Designing a nanobody against the arsenical resistance repressor ArsD

The target was ArsD, the arsenical resistance operon transcriptional repressor from Bacillota, possibly represented here by a single domain.

Target sequence: MENQTKTKIIVYGLKNDAPAQSGGCGCGPEGCGPQATMGEMYDEMVADLSGKMDNLEFEFIDVMENDLDDESEVVDLMKKEFPIPYVQINDKLRFYGGISSQAIYNDITKA

Starting nanobody: DVQLQASGGGSVQAGGSLRLSCVASQNVSNFLGIGWYRQVPGSQRERVALIIQAVIFYAGSVEGRFTISRDNAKNSIYLQMNNLKPEDSAVYYCRANLGRGYWGQGTQVTVSS

Predicted structure:
């Protein structure tokens, strides 16, 4: 069997803090509700996608606890004040301001 | 490179106040994030307060008592600490992030009961 290419999903945010945009995270019918942290939103995304897909790799990077590449897309978006969290898929920033399992699933399966 | 000079630590009785200052060698308006951290010997460094993308975050243990701010004209970052408790005793550090993170020297805060 050939090795399948793994899809790398990296979330950049603040692990112990909720996004500043409450209600903008693409939650269910009632909205976001309680103050989930970006780390908790990440964990829920991991659990959901792992149940639907194989060949995924996940990482959470806290933007204040790690050095970031000054020339990266992440730093560029932060300078432009795009709201965290950011979702990077295969080294390209695809989403910002929230973590949506459905949006990520659609992006991966569309390719 | 960024140099950060922290000051304002000292000893105070419980219920007292202190103001920490951190002067930067660059324009603080260029920072992606700025924050204050503290560390008690034998423990991991704890984030106390953070400004990132104009949003302010506090640790739950200090919310309502501590206020982080910045003064772009003075290239300074402040932590106003009110109603201090013995458990607030630690070495306090300022941190600035421009992509790469930079740390100031620690300043000791000691709160006696």

Residues are numbered sequentially along each chain, without an antibody numbering scheme. The site on ArsD was mostly loops, including Leu14 to Ala20, Val63 to Asp70 and Glu81 to Ile84, with helical Met38, Val75, Met78 and Lys79 and the strand residue Tyr86. All structures and binding effects here were computed, and none was measured. Each variant was built from the running best and compared with it, and every swap was in the nanobody.

1. Changing glycine 99 to aspartate, in CDR3, sharply decreased predicted affinity. The glycine had formed a backbone-to-backbone hydrogen bond with ArsD Leu68, whereas the variant could not be docked reliably. A side chain may have disturbed that close approach, and a negative one would face the target's Asp67 and Asp70.

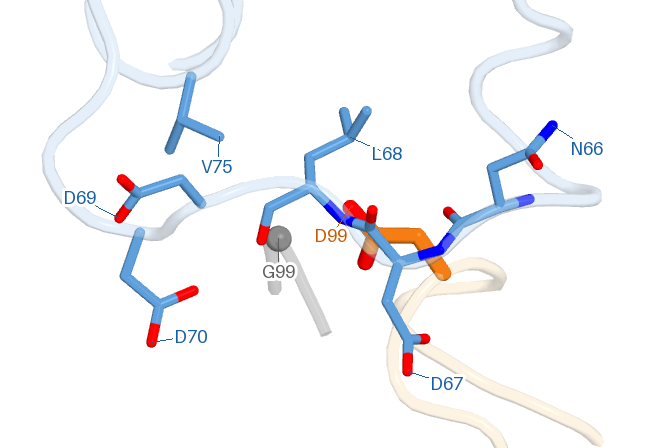
Glycine 99 to aspartate overlaid on the earlier pose near ArsD Asp67, Leu68 and Asp70, with the old residue gray, the new one orange and the target blue. Throughout, dashed lines are the polar contacts of just the one model drawn; the text counts only contacts that most of the models share.

2. Swapping glycine 33 to glutamate, in CDR1, was strongly disfavored by the calculation. Gly33 had only grazed the target's Met64, and with glutamate no dependable binding mode emerged. A long, charged side chain probably fitted poorly beside that methionine.

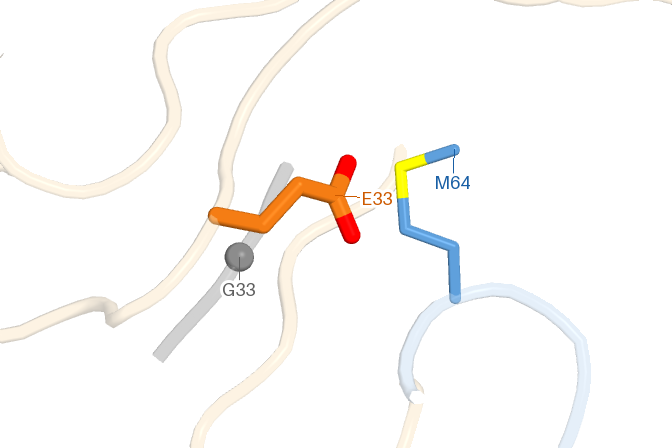
Glycine 33 to glutamate, with ArsD Met64.

3. With glycine 101 to aspartate, in CDR3, the modelled interface deteriorated badly. The glycine's backbone had hydrogen-bonded to ArsD Asp67, but the variant's placement was uncertain. Repulsion between the carboxylates was one plausible cause, and lost backbone freedom another.

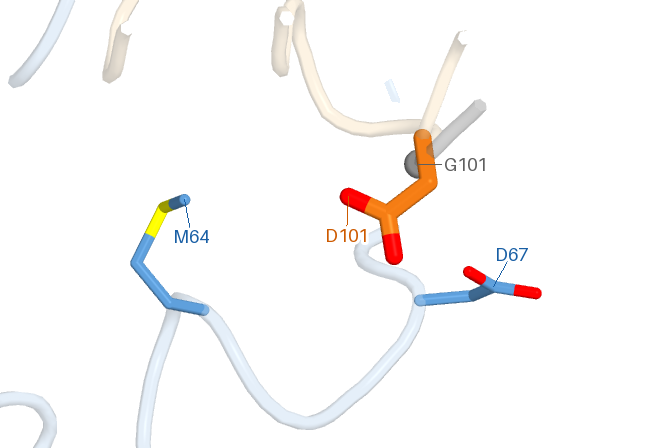
Glycine 101 to aspartate, with ArsD Met64 and Asp67.

4. Combining glycine 33 to lysine with glutamine 53 to phenylalanine, in CDR2, was predicted to be highly deleterious. Gly33 had lain near the target's Met64, while Gln53 had hydrogen-bonded to its Tyr86 and Phe82 backbone. No credible complex remained. The blame could not be divided, although lysine, like glutamate before it, may have been too large for position 33.

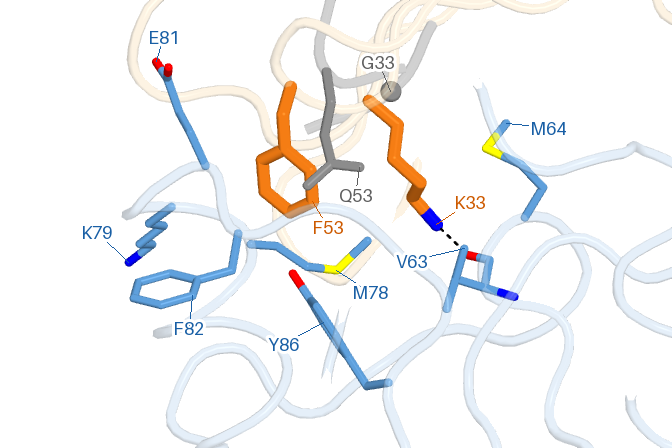
Glycine 33 to lysine and glutamine 53 to phenylalanine, with ArsD Met64, Met78, Phe82 and Tyr86.

5. Taking glycine 101 to glutamate lowered predicted affinity steeply. In place of the backbone hydrogen bond to ArsD Asp67 there was again no trustworthy docking. The longer acid had the same problem as the shorter, though neither distinguished the cost of charge from that of losing glycine.

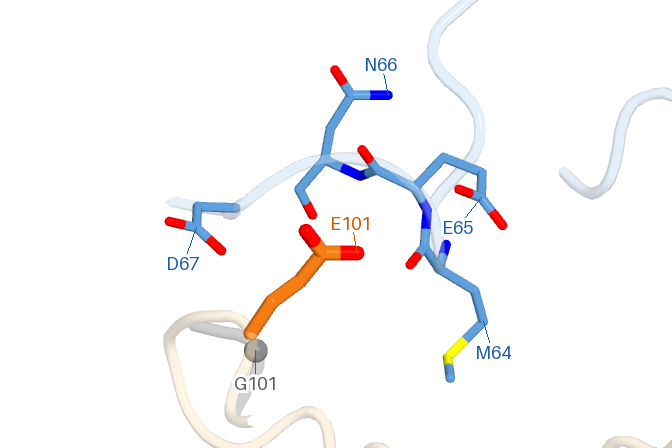
Glycine 101 to glutamate overlaid on the earlier pose, with ArsD Met64 through Asp67.

6. The calculation heavily disfavored leucine 98 to glycine, in CDR3. The leucine had only brushed the target's Asp70 and Val75, yet the variant had no well-defined binding mode. Such faint contacts did not explain the loss; perhaps a sizeable side chain helped hold the loop in shape.

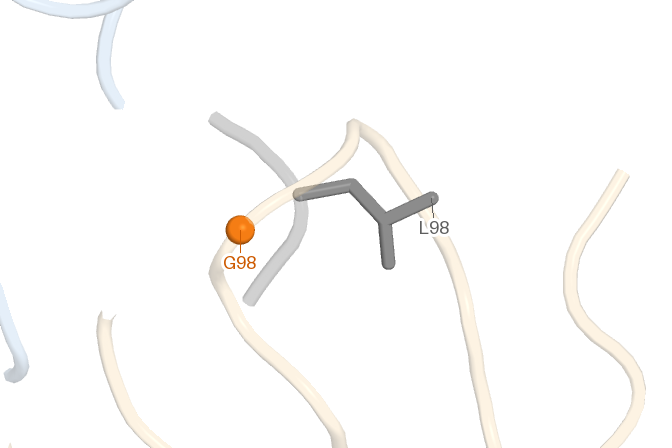
Leucine 98 to glycine, with no ArsD residue near enough to draw.

7. Pairing arginine 95 to glycine with glycine 99 to tryptophan, both in CDR3, caused a large drop in predicted affinity. Arg95 had rested against ArsD Met64 and hydrogen-bonded to its backbone, and Gly99 had paired with the Leu68 backbone. The variant could not be placed with confidence, and either swap might have been responsible.

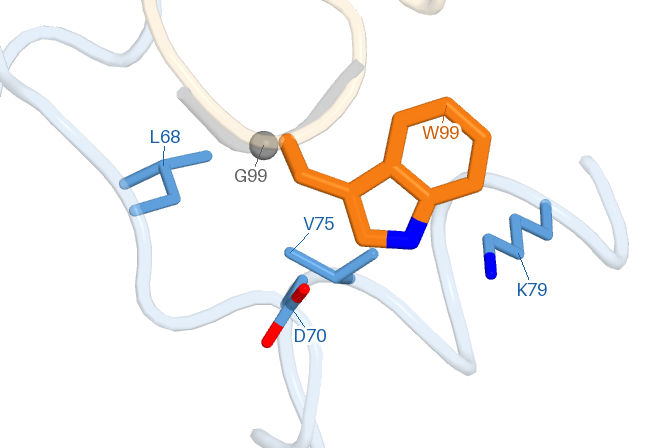
Glycine 99 to tryptophan, with ArsD Leu68, Asp70, Val75 and Lys79.

8. Glutamine 53 to valine together with leucine 98 to tyrosine increased predicted affinity, and the variant became the running best. Position 53 traded its hydrogen bonds to the target's Phe82 and Tyr86 for nonpolar contact with Met78 and Ile84. Tyr98 only skimmed Asp70, while the nanobody's Phe57 newly reached Met38. Valine seemed well suited to that greasy patch, but this variant alone could not apportion the credit.

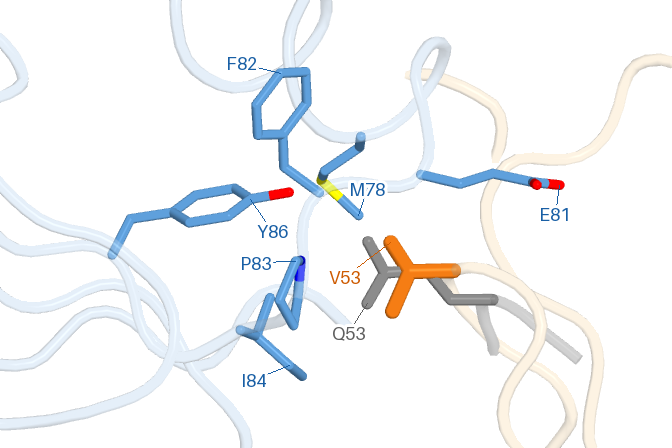
Glutamine 53 to valine, with ArsD Met78, Phe82, Ile84 and Tyr86.

9. The modelled interface deteriorated greatly with phenylalanine 57 to arginine, in CDR2, plus glycine 99 to aspartate. The ring had lain against ArsD Leu14, Asp17 and Met38; arginine instead hydrogen-bonded to the backbone of Ala18 and Pro19. Asp99 lost the Leu68 backbone bond, keeping only slight contact there and at Asp67, although the nanobody's Asn97 gained a bond to the Met64 backbone. Since Asp99 had already been damaging alone, the arginine's share was unclear.

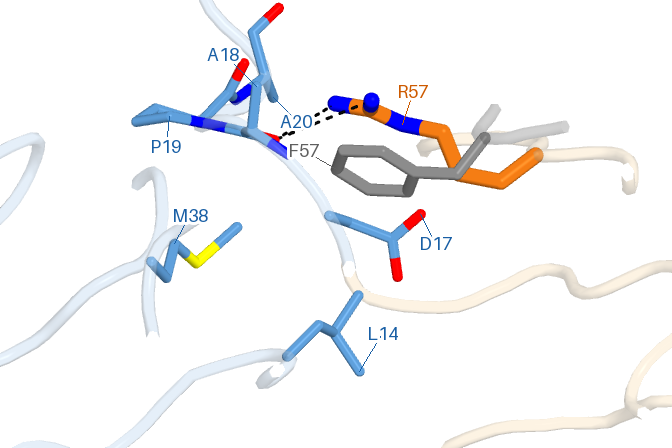
Phenylalanine 57 to arginine, with ArsD Leu14, Asp17, Ala18, Pro19 and Met38.

10. Trimming leucine 50 to glycine, in CDR2, was predicted to be beneficial, and this swap was carried forward too. The leucine had touched the target's Leu14 and Met64, while glycine made no lasting contact. The nanobody's Ile52 settled against Leu14 and left Met78. Removing bulk may have let the loop seat better, but the contacts did not clearly explain the gain.

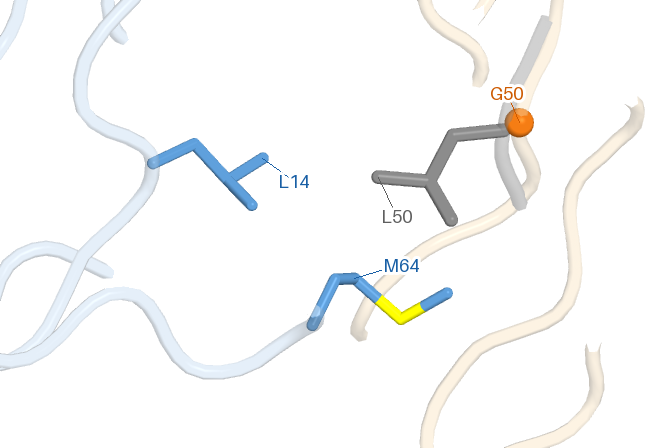
Leucine 50 to glycine, with ArsD Leu14 and Met64.

11. Returning valine 53 to glutamine was strongly disfavored by the calculation. In the running best, valine sat against ArsD Met78 and Glu81. Glutamine hydrogen-bonded to Tyr86 and the backbone of Phe82 and Ile84, but the nanobody's Ala54 lost Glu81 and its Phe57 lost Met38. This isolated the valine's value in that background, suggesting that a compact nonpolar fit mattered more than hydrogen bonds.

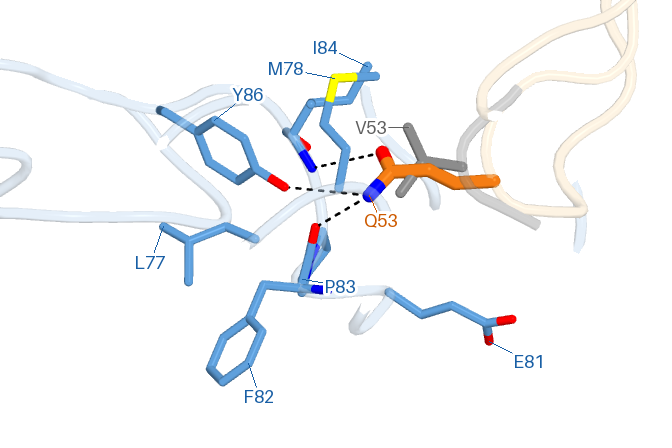
Valine 53 to glutamine, with ArsD Met78, Glu81, Phe82, Ile84 and Tyr86.

12. Tyrosine 98 to phenylalanine was predicted to be neutral, so the running best kept tyrosine. Both rings made only glancing contact with the target's Asp70, and the hydroxyl apparently added little.

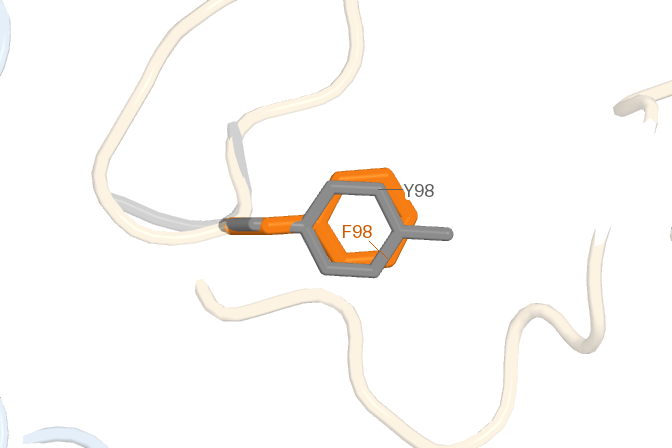
Tyrosine 98 to phenylalanine, with no ArsD residue within drawing range.

13. Predicted affinity fell markedly with leucine 32 to serine, in CDR1, and phenylalanine 57 to methionine. Leu32 had covered ArsD Val75, Met78 and Lys79, of which serine kept only Met78. Met57 retained Leu14 and Asp17 but missed Met38. Elsewhere, Ala54 lost the target's Glu81 and Arg95 its snug contact with Met64, despite new contacts to Val63, Asp70 and Ile84. Thinner nonpolar coverage was a likely cause, though neither swap was tested alone.

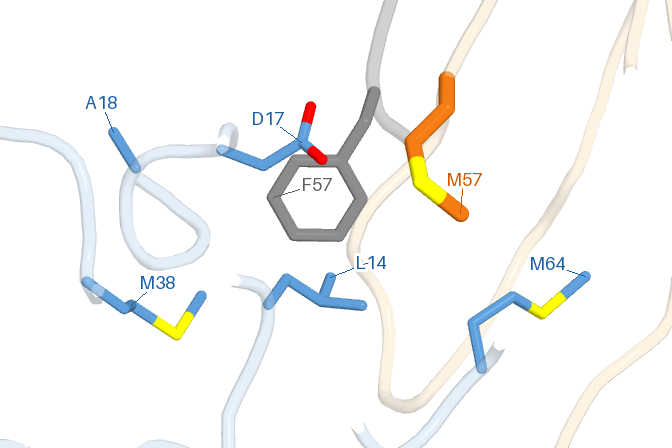
Phenylalanine 57 to methionine, with ArsD Leu14, Asp17 and Met38.

14. Isoleucine 52 to tryptophan, in CDR2, with asparagine 97 to phenylalanine, in CDR3, was predicted to be deleterious. Ile52 had contacted the target's Leu14 and Met64; tryptophan left Leu14 and spread across Val63, Met64, Met78 and Ile84. Phe97 stayed against Met64 but lacked the asparagine's hydrogen bond to the Val63 backbone. The nanobody's Tyr37 and Arg47 gained contact with Met64, and Arg95 a salt bridge to Asp67, while Leu32, Val53 and Ala54 lost Val75, Met78 and Glu81 respectively. Together, the larger rings may have shifted the binder.

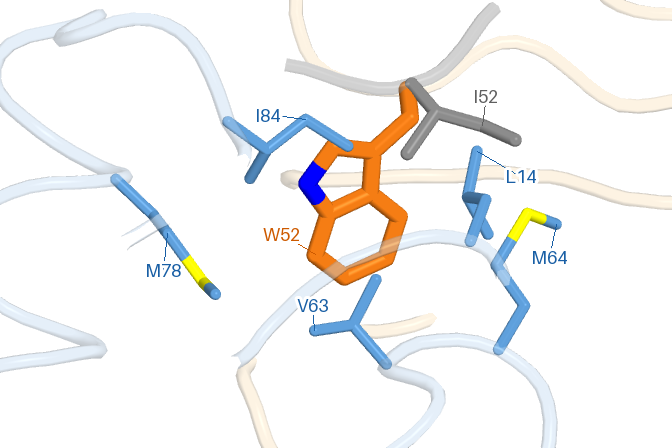
Isoleucine 52 to tryptophan, with ArsD Leu14, Val63, Met64, Met78 and Ile84.

15. Glycine 99 to asparagine made the modelled interface deteriorate severely. The backbone bond to ArsD Leu68 gave way to a faint touch on Asp67. Gly101 also lost its bond to Asp67, Arg95 its close fit against Met64 and Val53 its contact with Glu81, while Ile52 picked up Val63. Because asparagine is uncharged, repulsion could not be the whole story at position 99, which probably needed glycine's small size or flexibility.

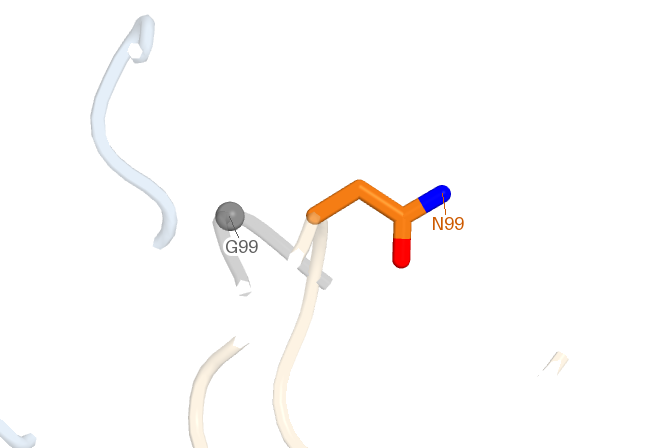
Glycine 99 to asparagine, with the old binder overlaid on the new pose and no ArsD residue close enough to draw.

16. The calculation favored phenylalanine 57 to tyrosine, which joined the running best. Both rings lay against the target's Leu14, Asp17 and Met38, so the contacts did not explain the gain. A hydroxyl might suit this partly polar surface, but no new hydrogen bond appeared.

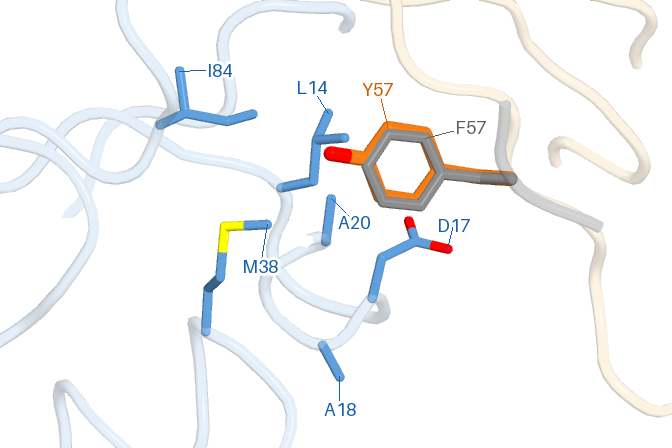
Phenylalanine 57 to tyrosine, with ArsD Leu14, Asp17, Ala20 and Met38.

17. With arginine 95 to isoleucine, predicted affinity decreased. Arginine had lain along ArsD Met64 and hydrogen-bonded to its backbone, whereas isoleucine scarcely reached it. The shorter side chain, with no hydrogen-bond donor, seemed unable to do either job.

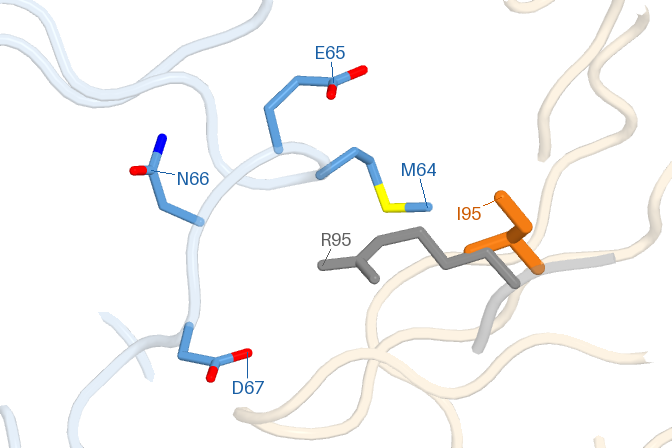
Arginine 95 to isoleucine, with ArsD Met64 through Asp67.

The best design overall was variant 16, carrying Gly50, Val53, Tyr57 and Tyr98. Its interface was modelled with confidence, and its predicted binding was far better than the starting nanobody's.

Final sequence: DVQLQASGGGSVQAGGSLRLSCVASQNVSNFLGIGWYRQVPGSQRERVAGIIVAVIYYAGSVEGRFTISRDNAKNSIYLQMNNLKPEDSAVYYCRANYGRGYWGQGTQVTVSS

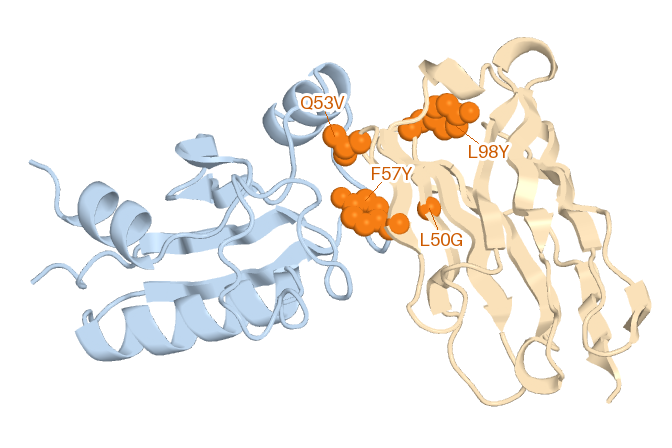
The whole final complex, with ArsD pale blue, the nanobody pale orange and the changed side chains as orange spheres.

For this target, the predictions favored a CDR2 with compact, nonpolar valine at 53 against ArsD Met78 and Glu81, tyrosine at 57 over Leu14, Asp17 and Met38, and glycine rather than leucine at 50. In CDR3 they favored glycines at 99 and 101, whose backbones met the target's Leu68 and Asp67, a long hydrogen-bond donor at 95 for Met64, and a substantial side chain at 98, where either ring tried served.

The nanobody's Leu32 on the Val75 to Lys79 helix, Ile52 against Leu14 and Met64, and Asn97 at the Val63 backbone also looked worth keeping, though they were changed only in pairs. Framework Tyr37 and Arg47, never swapped, supplied a hydrogen bond to ArsD Glu65 and a salt bridge to Asp17. The predictions argued against side chains at 99, acids at 101, long charged residues at 33, glycine at 98, and trading the close fit at 53 for hydrogen bonds.